# Shaping a minibinder for a ribonuclease P protein

The target was the protein component of ribonuclease P, a tRNA-processing enzyme, from Bacteroidota.

Target sequence: MWIEKTIPIKMNKVSTLNRLKGKELIDALFRKGTVRRSKHLLLKVLEAKESETVLYVGVSVPKRNFKRAVDRNKIKRQLRIALKNAEENIPFSGACMLIYTGRKHPLTSELVEGVKELFGQSNSVD

Starting minibinder, 69 residues: NSEEEEEEEVETTIYLIEAHMDLVEELDEKRELAKILISIMREAGKKFPHNKRMRRFIRKMMKEAKKYL

Predicted starting complex, target first:
Amino acid sequence: MWIEKTIPIKMNKVSTLNRLKGKELIDALFRKGTVRRSKHLLLKVLEAKESETVLYVGVSVPKRNFKRAVDRNKIKRQLRIALKNAEENIPFSGACMLIYTGRKHPLTSELVEGVKELFGQSNSVD
Amino acid sequence: NSEEEEEEEVETTIYLIEAHMDLVEELDEKRELAKILISIMREAGKKFPHNKRMRRFIRKMMKEAKKYL
């Protein structure tokens, strides 16, 4: 009984990563979301209100930097792996878009480090 | 310093709109985003006319965006 009262559930901590879908959520993310940057990564974030436990994730690799789809798809897979590895460090639920802005093929370890850095940043006060 | 920050914000905005266009499926929505992207890139070209890196970036992105019109 007291254990349930002593260990509060963190309502904005993510427990599941899903793919970003849906017109309204996508539009809200890009209209209202905030931007975080690290070396070669951009993250657009829309934090959910309390009680949400899912983070909806999109990944993107600009065609300008990688003209071949096979290269872009490989980097997108690396981005999803990096998000999964950092999952327990994600301090919010909601929606996000992770964009690789580098021009060279990254190491997955570099992406994991960058993703952890991005999720460790605070949003500016609204 | 201030100009470098401004250029970074423009480049970030362009990356974000490109990512947004990739996610939407409706052609009409892609077209509207492409119009916004073209408008932003035209303003950037006016604001930074001597920045060769920015002009090259805009030229390539403009070519891609016009495919949706």
């Amino acid at each position: 009984m007291w254990i349930e009262k002593t260990i509060p559930i963190k309502m904005n901590k993510v427990s599941t990563l899903n793919r970003l879908k849906g017109k309204e959520l996508i539009d809200a993310l890009f209209r209202k979301g905030t931007v975080r940057r690290s070396k070669h990564l951009l993250l657009k974030v829309l934090e959910a209100k309390e009680s949400e436990t899912v983070l909806y994730v999109g990944v993107s690799v600009p065609k300008r930097n990688f003209k071949r789809a096979v290269d872009r798809n490989k980097i997108k897979r690396q981005l999803r792996i990096a998000l999964k590895n950092a999952e327990e460090n994600i301090p919010f639920s909601g929606a996000c878009m992770l964009i690789y802005t580098g021009r060279k093929h990254p190491l997955t370890s570099e992406l994991v480090e960058g993703v952890k850095e991005l999720f460790g940043q605070s949003n500016s006060v609204d | 310093n201030s100009e470098e920050e401004e250029e970074e914000e423009v480049e970030t905005t362009i990356y974000l709109i490109e990512a947004h266009m990739d996610l939407v499926e409706e052609l009409d929505e892609k077209r509207e985003l492409a119009k916004i992207l073209i408008s932003i890139m035209r303003e950037a070209g006016k604001k930074f006319p001597h920045n060769k890196r920015m002009r090259r970036f805009i030229r390539k992105m403009m070519k891609e965006a016009k495919k949706y019109l």

All structures and binding effects here are model predictions, and experiments might show otherwise.

The starting design laid its first helix across the target's strands and a neighboring helix. At one end, binder Glu8 and Thr12 met target Arg37. Further along, binder Tyr15, Leu16, Ala19, His20 and Leu23 covered a largely nonpolar surface that included target Phe30, Leu42, Met97 and Ile99. Binder Glu29, in a loop, formed a salt bridge with target Lys23, while Phe57 and Met61 of the third helix leaned against target Arg64.

Each variant was built on the best design so far, the current lead, and compared with it.

## 1. Positions 12, 16 and 18

Changing threonine 12 to leucine, leucine 16 to valine and glutamate 18 to methionine was predicted to impair binding severely. No reliable placement emerged, so the new contacts were unknown. These first-helix substitutions removed the groups that hydrogen-bonded to target Arg37 and the Lys63 backbone, and shortened a side chain lying against Phe30 and Lys44. Any of them could have mattered.

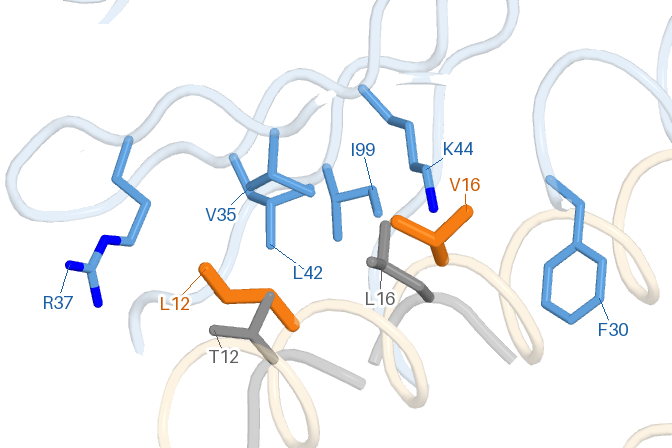
Threonine 12 to leucine and leucine 16 to valine near target Phe30, Arg37, Leu42 and Lys44, with old side chains gray, new ones orange and target residues blue. In every panel, a dashed line is a polar contact in that particular model; the text counts only contacts that most of the models share.

## 2. Positions 23 and 61

Leucine 23 to methionine, together with methionine 61 to glutamate, was predicted to improve binding. Binder Met23 kept contact with target Leu20, Ile26 and Met97 but left Phe30. Glu61 still rested against target Arg64 and added a salt bridge, as did binder Glu18, which gave up its backbone hydrogen bond. Better charge pairing was a plausible cause, though neither substitution was tested alone. This became the current lead.

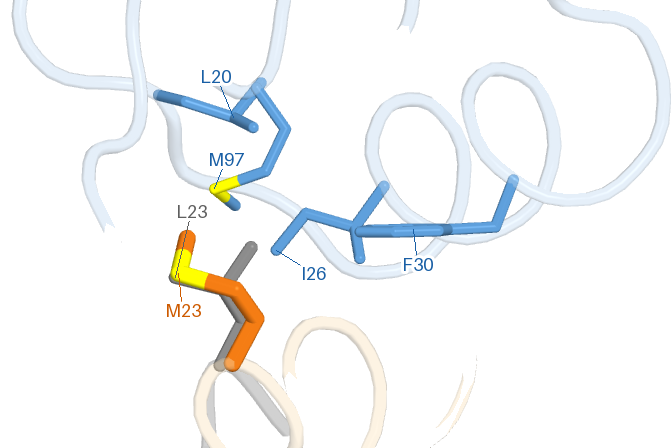
Leucine 23 to methionine, with target Leu20, Ile26, Phe30 and Met97.

## 3. Positions 15, 29 and 61

The next variant changed tyrosine 15 to methionine, glutamate 29 to tryptophan and glutamate 61 to aspartate, and was predicted to impair binding. Binder Tyr15 had touched target Leu42, Pro62, Arg64 and Thr101, whereas methionine reached only Thr101. Trp29 spread over target Lys23, Ile26 and Asp27 but could form no salt bridge, and Asp61 kept its pairing with Arg64. Losing the broad aromatic ring may have contributed.

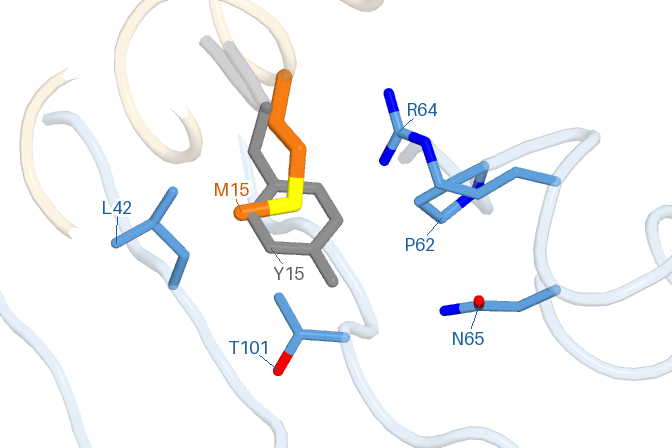
Tyrosine 15 to methionine, with target Leu42, Pro62, Arg64 and Thr101.

## 4. Positions 8, 18 and 61

Together, glutamate 8 to arginine, glutamate 18 to methionine and glutamate 61 to phenylalanine were predicted to impair binding greatly. Binder Arg8 placed a positive charge beside target Arg37, where there had been a salt bridge. Neither Met18 nor Phe61 could pair with target Arg64, and the binder shifted position. Stripping acids from such a basic surface was the likely problem.

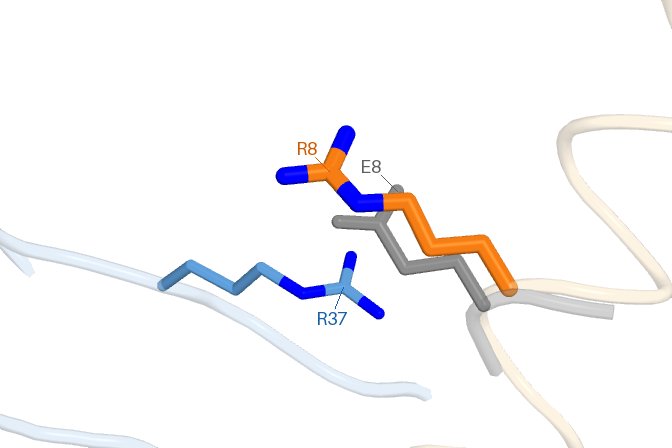
Glutamate 8 to arginine beside target Arg37, with the old binder laid onto the new pose.

## 5. Positions 15 and 22

Tyrosine 15 to arginine with aspartate 22 to proline was predicted to impair binding sharply, and the binder could not be placed with confidence. Arginine may have been unwelcome where the tyrosine had hydrogen-bonded to target Arg64. Binder Asp22 had only grazed target Ser60, but proline lacks a backbone amide hydrogen and could have disrupted the first helix.

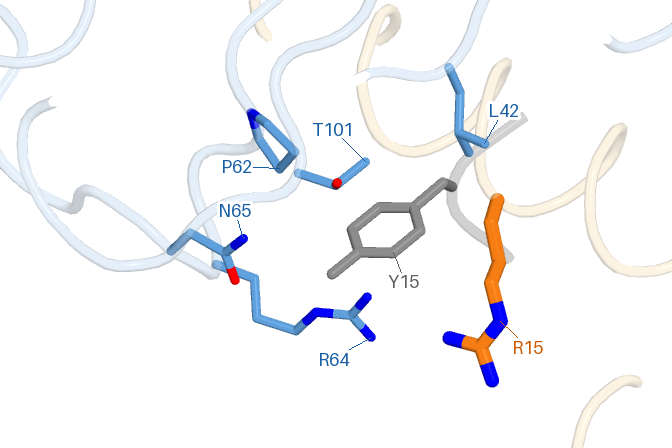
Tyrosine 15 to arginine, with target Leu42, Pro62, Arg64 and Thr101.

## 6. Position 22

Aspartate 22 to glutamate left predicted binding essentially unchanged. The longer side chain hydrogen-bonded to target Ser60 and reached Lys76 for a salt bridge. These contacts brought no clear benefit, perhaps because pairing charged groups also costs them surrounding water. The current lead kept its aspartate.

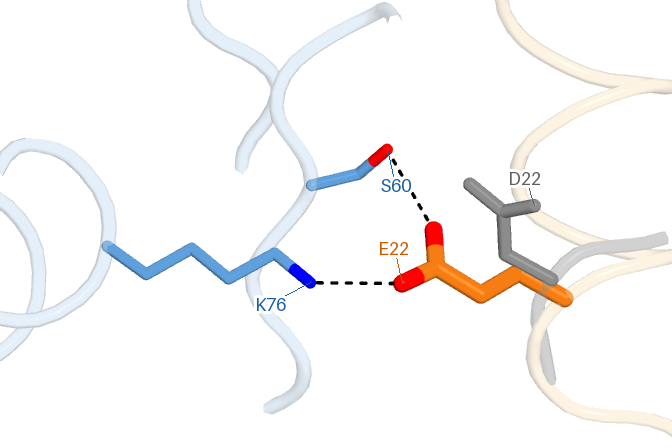
Aspartate 22 to glutamate, with target Ser60 and Lys76.

## 7. Positions 8, 15 and 16

Glutamate 8 to glutamine, tyrosine 15 to phenylalanine and leucine 16 to lysine were jointly predicted to impair binding by a wide margin. Binder Gln8 lost the salt bridge to target Arg37. Phe15 preserved the ring's contacts but had no hydroxyl to bond with target Arg64. Lys16 brought a positive charge next to target Lys44, suggesting repulsion on top of the lost polar contacts.

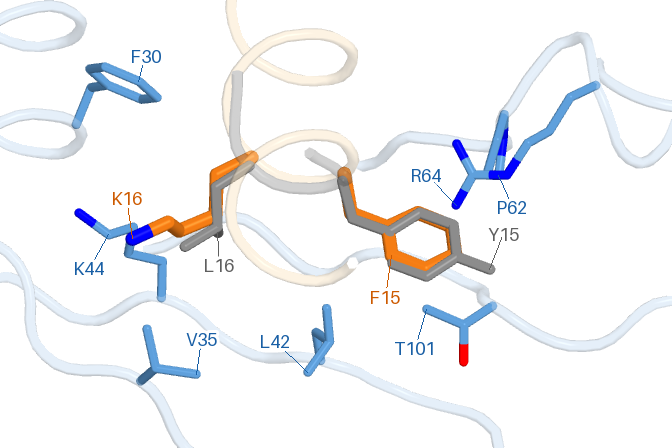
Tyrosine 15 to phenylalanine and leucine 16 to lysine, with target Leu42, Lys44, Pro62, Arg64 and Thr101.

## 8. Positions 19 and 29

Replacing alanine 19 and glutamate 29 with leucines was predicted to impair binding heavily. Binder Leu19 added target Ser60 and Met97 to the alanine's neighbors, Phe30 and Ile99. However, binder Tyr15 lost target Leu42 and Thr101, and Thr12 no longer pressed against Arg37, as though the extra bulk had propped the helix up. Leu29 also gave up the salt bridge to target Lys23.

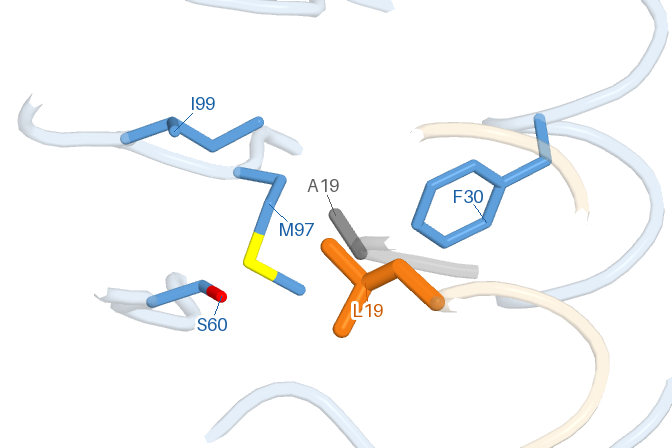
Alanine 19 to leucine, with target Phe30, Ser60, Met97 and Ile99.

## 9. Position 68

Tyrosine 68 to histidine made little difference to predicted binding. The tyrosine, near the end of the binder's third helix, had hydrogen-bonded to target Lys63, while histidine found no consistent partner. That peripheral bond seemed dispensable, and the current lead stood.

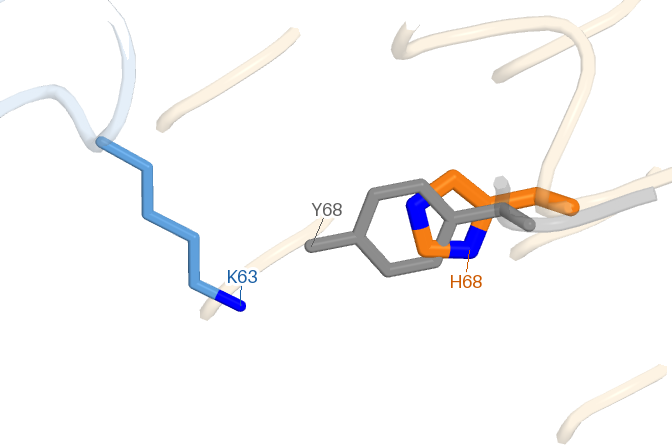
Tyrosine 68 to histidine, with target Lys63.

## 10. Positions 23, 36 and 57

A variant combining methionine 23 to alanine, isoleucine 36 to glutamate and phenylalanine 57 to leucine was predicted to improve binding. Binder Ala23 retained only target Ile26, and Leu57 merely brushed Arg64. On the second helix, Glu36 formed a salt bridge with target Arg31, where isoleucine had made no lasting contact. Binder Tyr15 also gained hydrogen bonds to target Asn65 and the Thr101 backbone.

The new charge pair or a better-seated first helix could have explained the gain. All three substitutions entered the current lead.

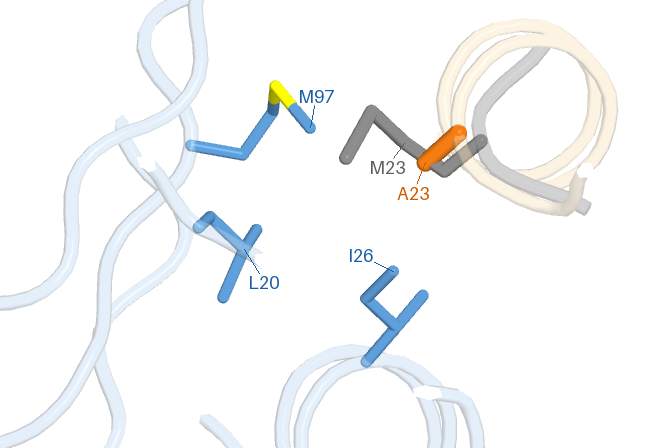
Methionine 23 to alanine, with target Leu20, Ile26 and Met97.

## 11. Position 29

With glutamate 29 changed to lysine, predicted binding held about level. This loop residue traded its salt bridge with target Lys23 for one with Asp27, while coming close to the like-charged Arg31. The mixed charges nearby apparently accommodated either sign. The substitution was not kept.

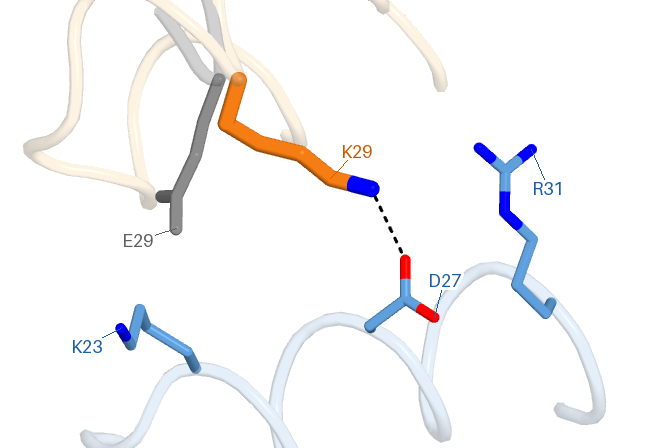
Glutamate 29 to lysine, with target Lys23, Asp27 and Arg31.

## 12. Position 57

Leucine 57 to glutamate was predicted to have little effect on binding. Where leucine had hardly reached the target, glutamate formed salt bridges with Arg64 and Arg103. Binder Glu18 and Glu61 had already been placed to pair with Arg64, so another acid may have added little. Leucine stayed.

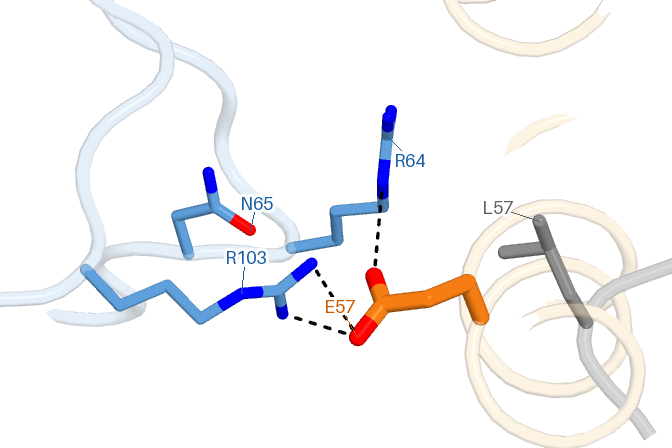
Leucine 57 to glutamate, with target Arg64, Asn65 and Arg103.

## 13. Position 29

Shortening glutamate 29 to aspartate was predicted to improve binding. The salt bridge to target Lys23 disappeared, leaving only a glancing contact. Elsewhere, binder Glu11 paired with target Arg64, Thr12 met Val35 and Tyr15 met Ile99, although the hydrogen bonds from Tyr15 to target Asn65 and His20 to target Asp27 were lost.

The local contacts did not explain the gain. Aspartate may have suited the loop's shape and let the first helix settle differently. This variant became the current lead.

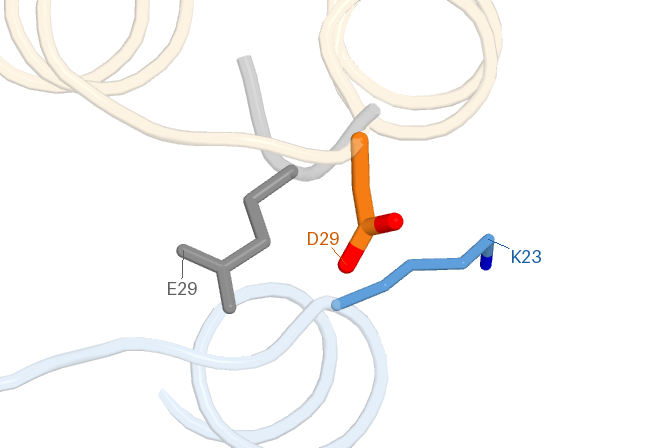
Glutamate 29 to aspartate beside target Lys23, with the old binder laid onto the new pose.

## 14. Positions 20, 22 and 25

Histidine 20 to tryptophan, aspartate 22 to methionine and glutamate 25 to glutamine were together predicted to impair binding strongly. Binder Trp20 extended beyond target Phe30 to Ile26 and Asp27. Met22 lost the hydrogen bond to target Ser60, and Gln25 reduced a salt bridge with Lys63 to a hydrogen bond. Binder Ala19 left target Phe30 and Tyr15 lost its bond to the Thr101 backbone, so crowding may have compounded the loss of charge.

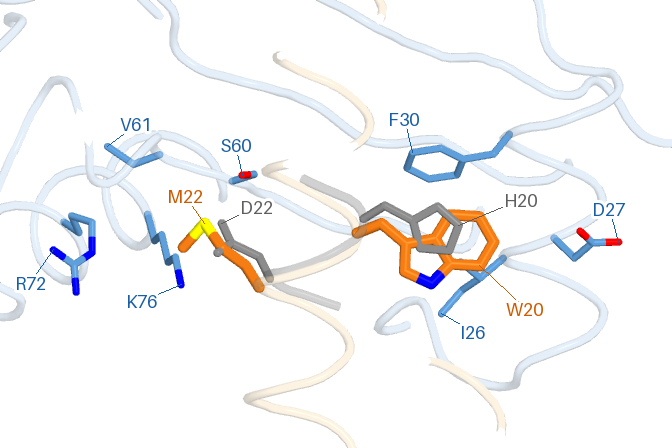
Histidine 20 to tryptophan and aspartate 22 to methionine, with target Ile26, Asp27, Phe30, Ser60 and Val61.

## 15. Position 26

On its own, glutamate 26 to proline was predicted to impair binding severely. This loop residue lost its salt bridge to target Lys76. On the second helix, binder Glu32 also left target Lys23, and Glu43 lost its pairing with Arg31. Proline's constrained backbone may have repositioned that helix, so the missing charge was not necessarily the whole cause.

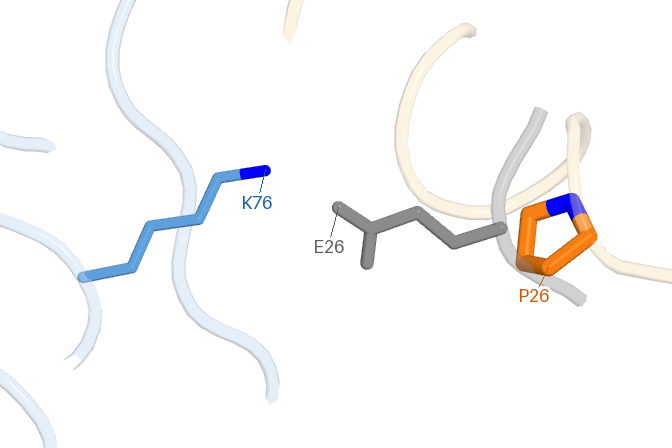
Glutamate 26 to proline, with target Lys76.

## 16. Positions 16, 33 and 40

Leucine 16 to tyrosine, leucine 33 to glutamate and isoleucine 40 to phenylalanine were predicted, as a set, to impair binding greatly. Binder Tyr16 exchanged target Leu42 for Phe30, while Ala19 lost Phe30 and Tyr15 lost its bond to the Thr101 backbone. Glu33 scarcely reached target Lys23 and Ile26, and Phe40 left Arg31. The original aliphatic side chains seemed to fit these surfaces better.

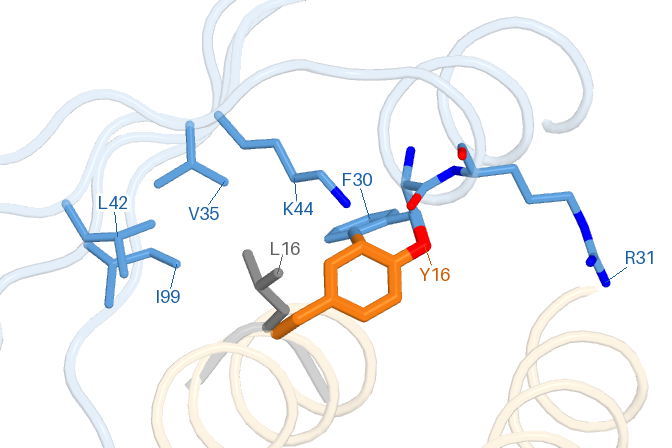
Leucine 16 to tyrosine, with target Phe30, Leu42 and Lys44.

## 17. Positions 15 and 43

Tyrosine 15 to tryptophan, paired with glutamate 43 to aspartate, was predicted to impair binding. Binder Asp43 preserved the salt bridge to target Arg31. Trp15 gained target Leu42 but lost Pro62, Ile99 and the hydrogen bond to the Thr101 backbone. That made the larger ring the likelier cause, though it was not tested separately.

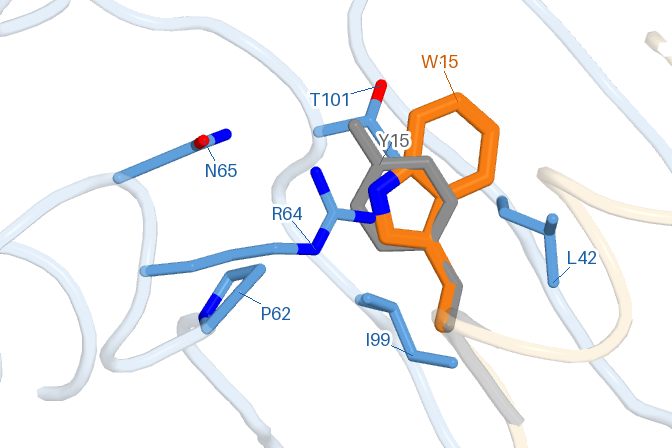
Tyrosine 15 to tryptophan, with target Leu42, Pro62, Arg64, Ile99 and Thr101.

## 18. Position 14

Isoleucine 14 to leucine was predicted to impair binding. Leucine sat more closely against target Arg64, and binder Glu8 regained its salt bridge with Arg37, but binder Glu26 lost its pairing with target Lys76. That distant loss may have mattered, although the contacts offered no clear explanation.

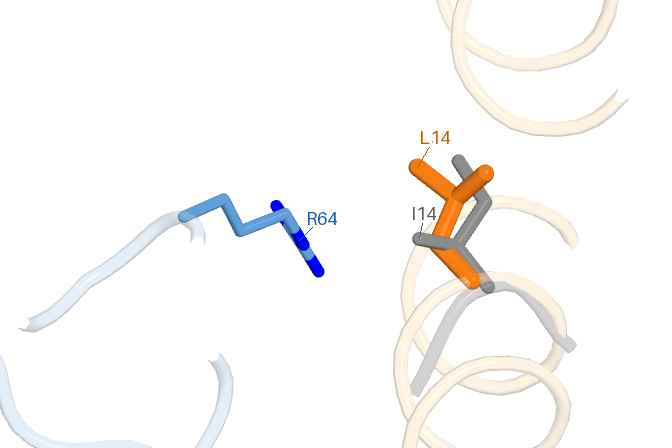
Isoleucine 14 to leucine, with target Arg64.

## The final design and what the target wants

Variant 13 was the best overall, with a confidently modelled interface and far better predicted binding than the start. It carried Ala23, Asp29, Glu36, Leu57 and Glu61.

Final sequence: NSEEEEEEEVETTIYLIEAHMDAVEELDDKRELAKELISIMREAGKKFPHNKRMRRLIRKEMKEAKKYL

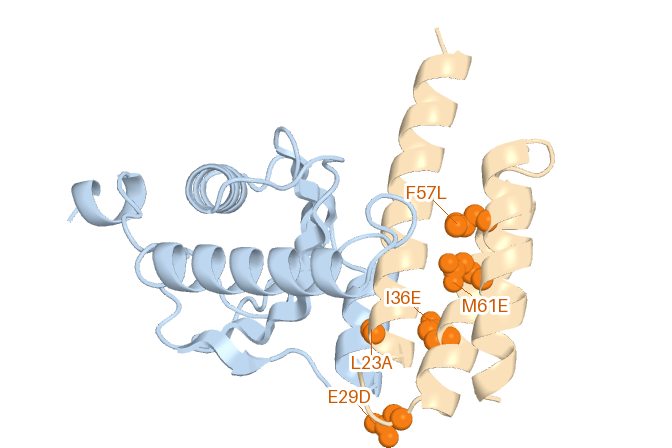
The whole final complex, with the target pale blue, the binder pale orange and side chains that differ from the start shown as orange spheres.

The predictions favored a closely seated first helix. Binder Tyr15 supplied a ring against target Pro62, Arg64 and Ile99, plus a hydrogen bond to the Thr101 backbone. Thr12 offered a small polar side chain to target Arg37, Leu16 a nonpolar one to Leu42, and Ala19 a compact fit against Phe30, Met97 and Ile99. Every variant that replaced one of these fared worse, though always with other substitutions present.

Around this core, the predictions favored acids facing basic target residues: binder Glu11 and Glu18 at Arg64, Glu25 at Lys63, Glu26 at Lys76, and Glu36 and Glu43 at Arg31. Aliphatic Leu33 and Ile40 supported the second helix. Aspartate was preferred at position 29 and isoleucine at 14, while extra salt bridges from positions 22 and 57 brought no clear gain.

The predictions argued against positive charges facing target Arg37, Lys44 or Arg64, added bulk at binder positions 16, 19 and 20, and proline in the first helix or the loop after it. They favored side chains that preserved the fit of the whole interface over those that simply touched more of the target.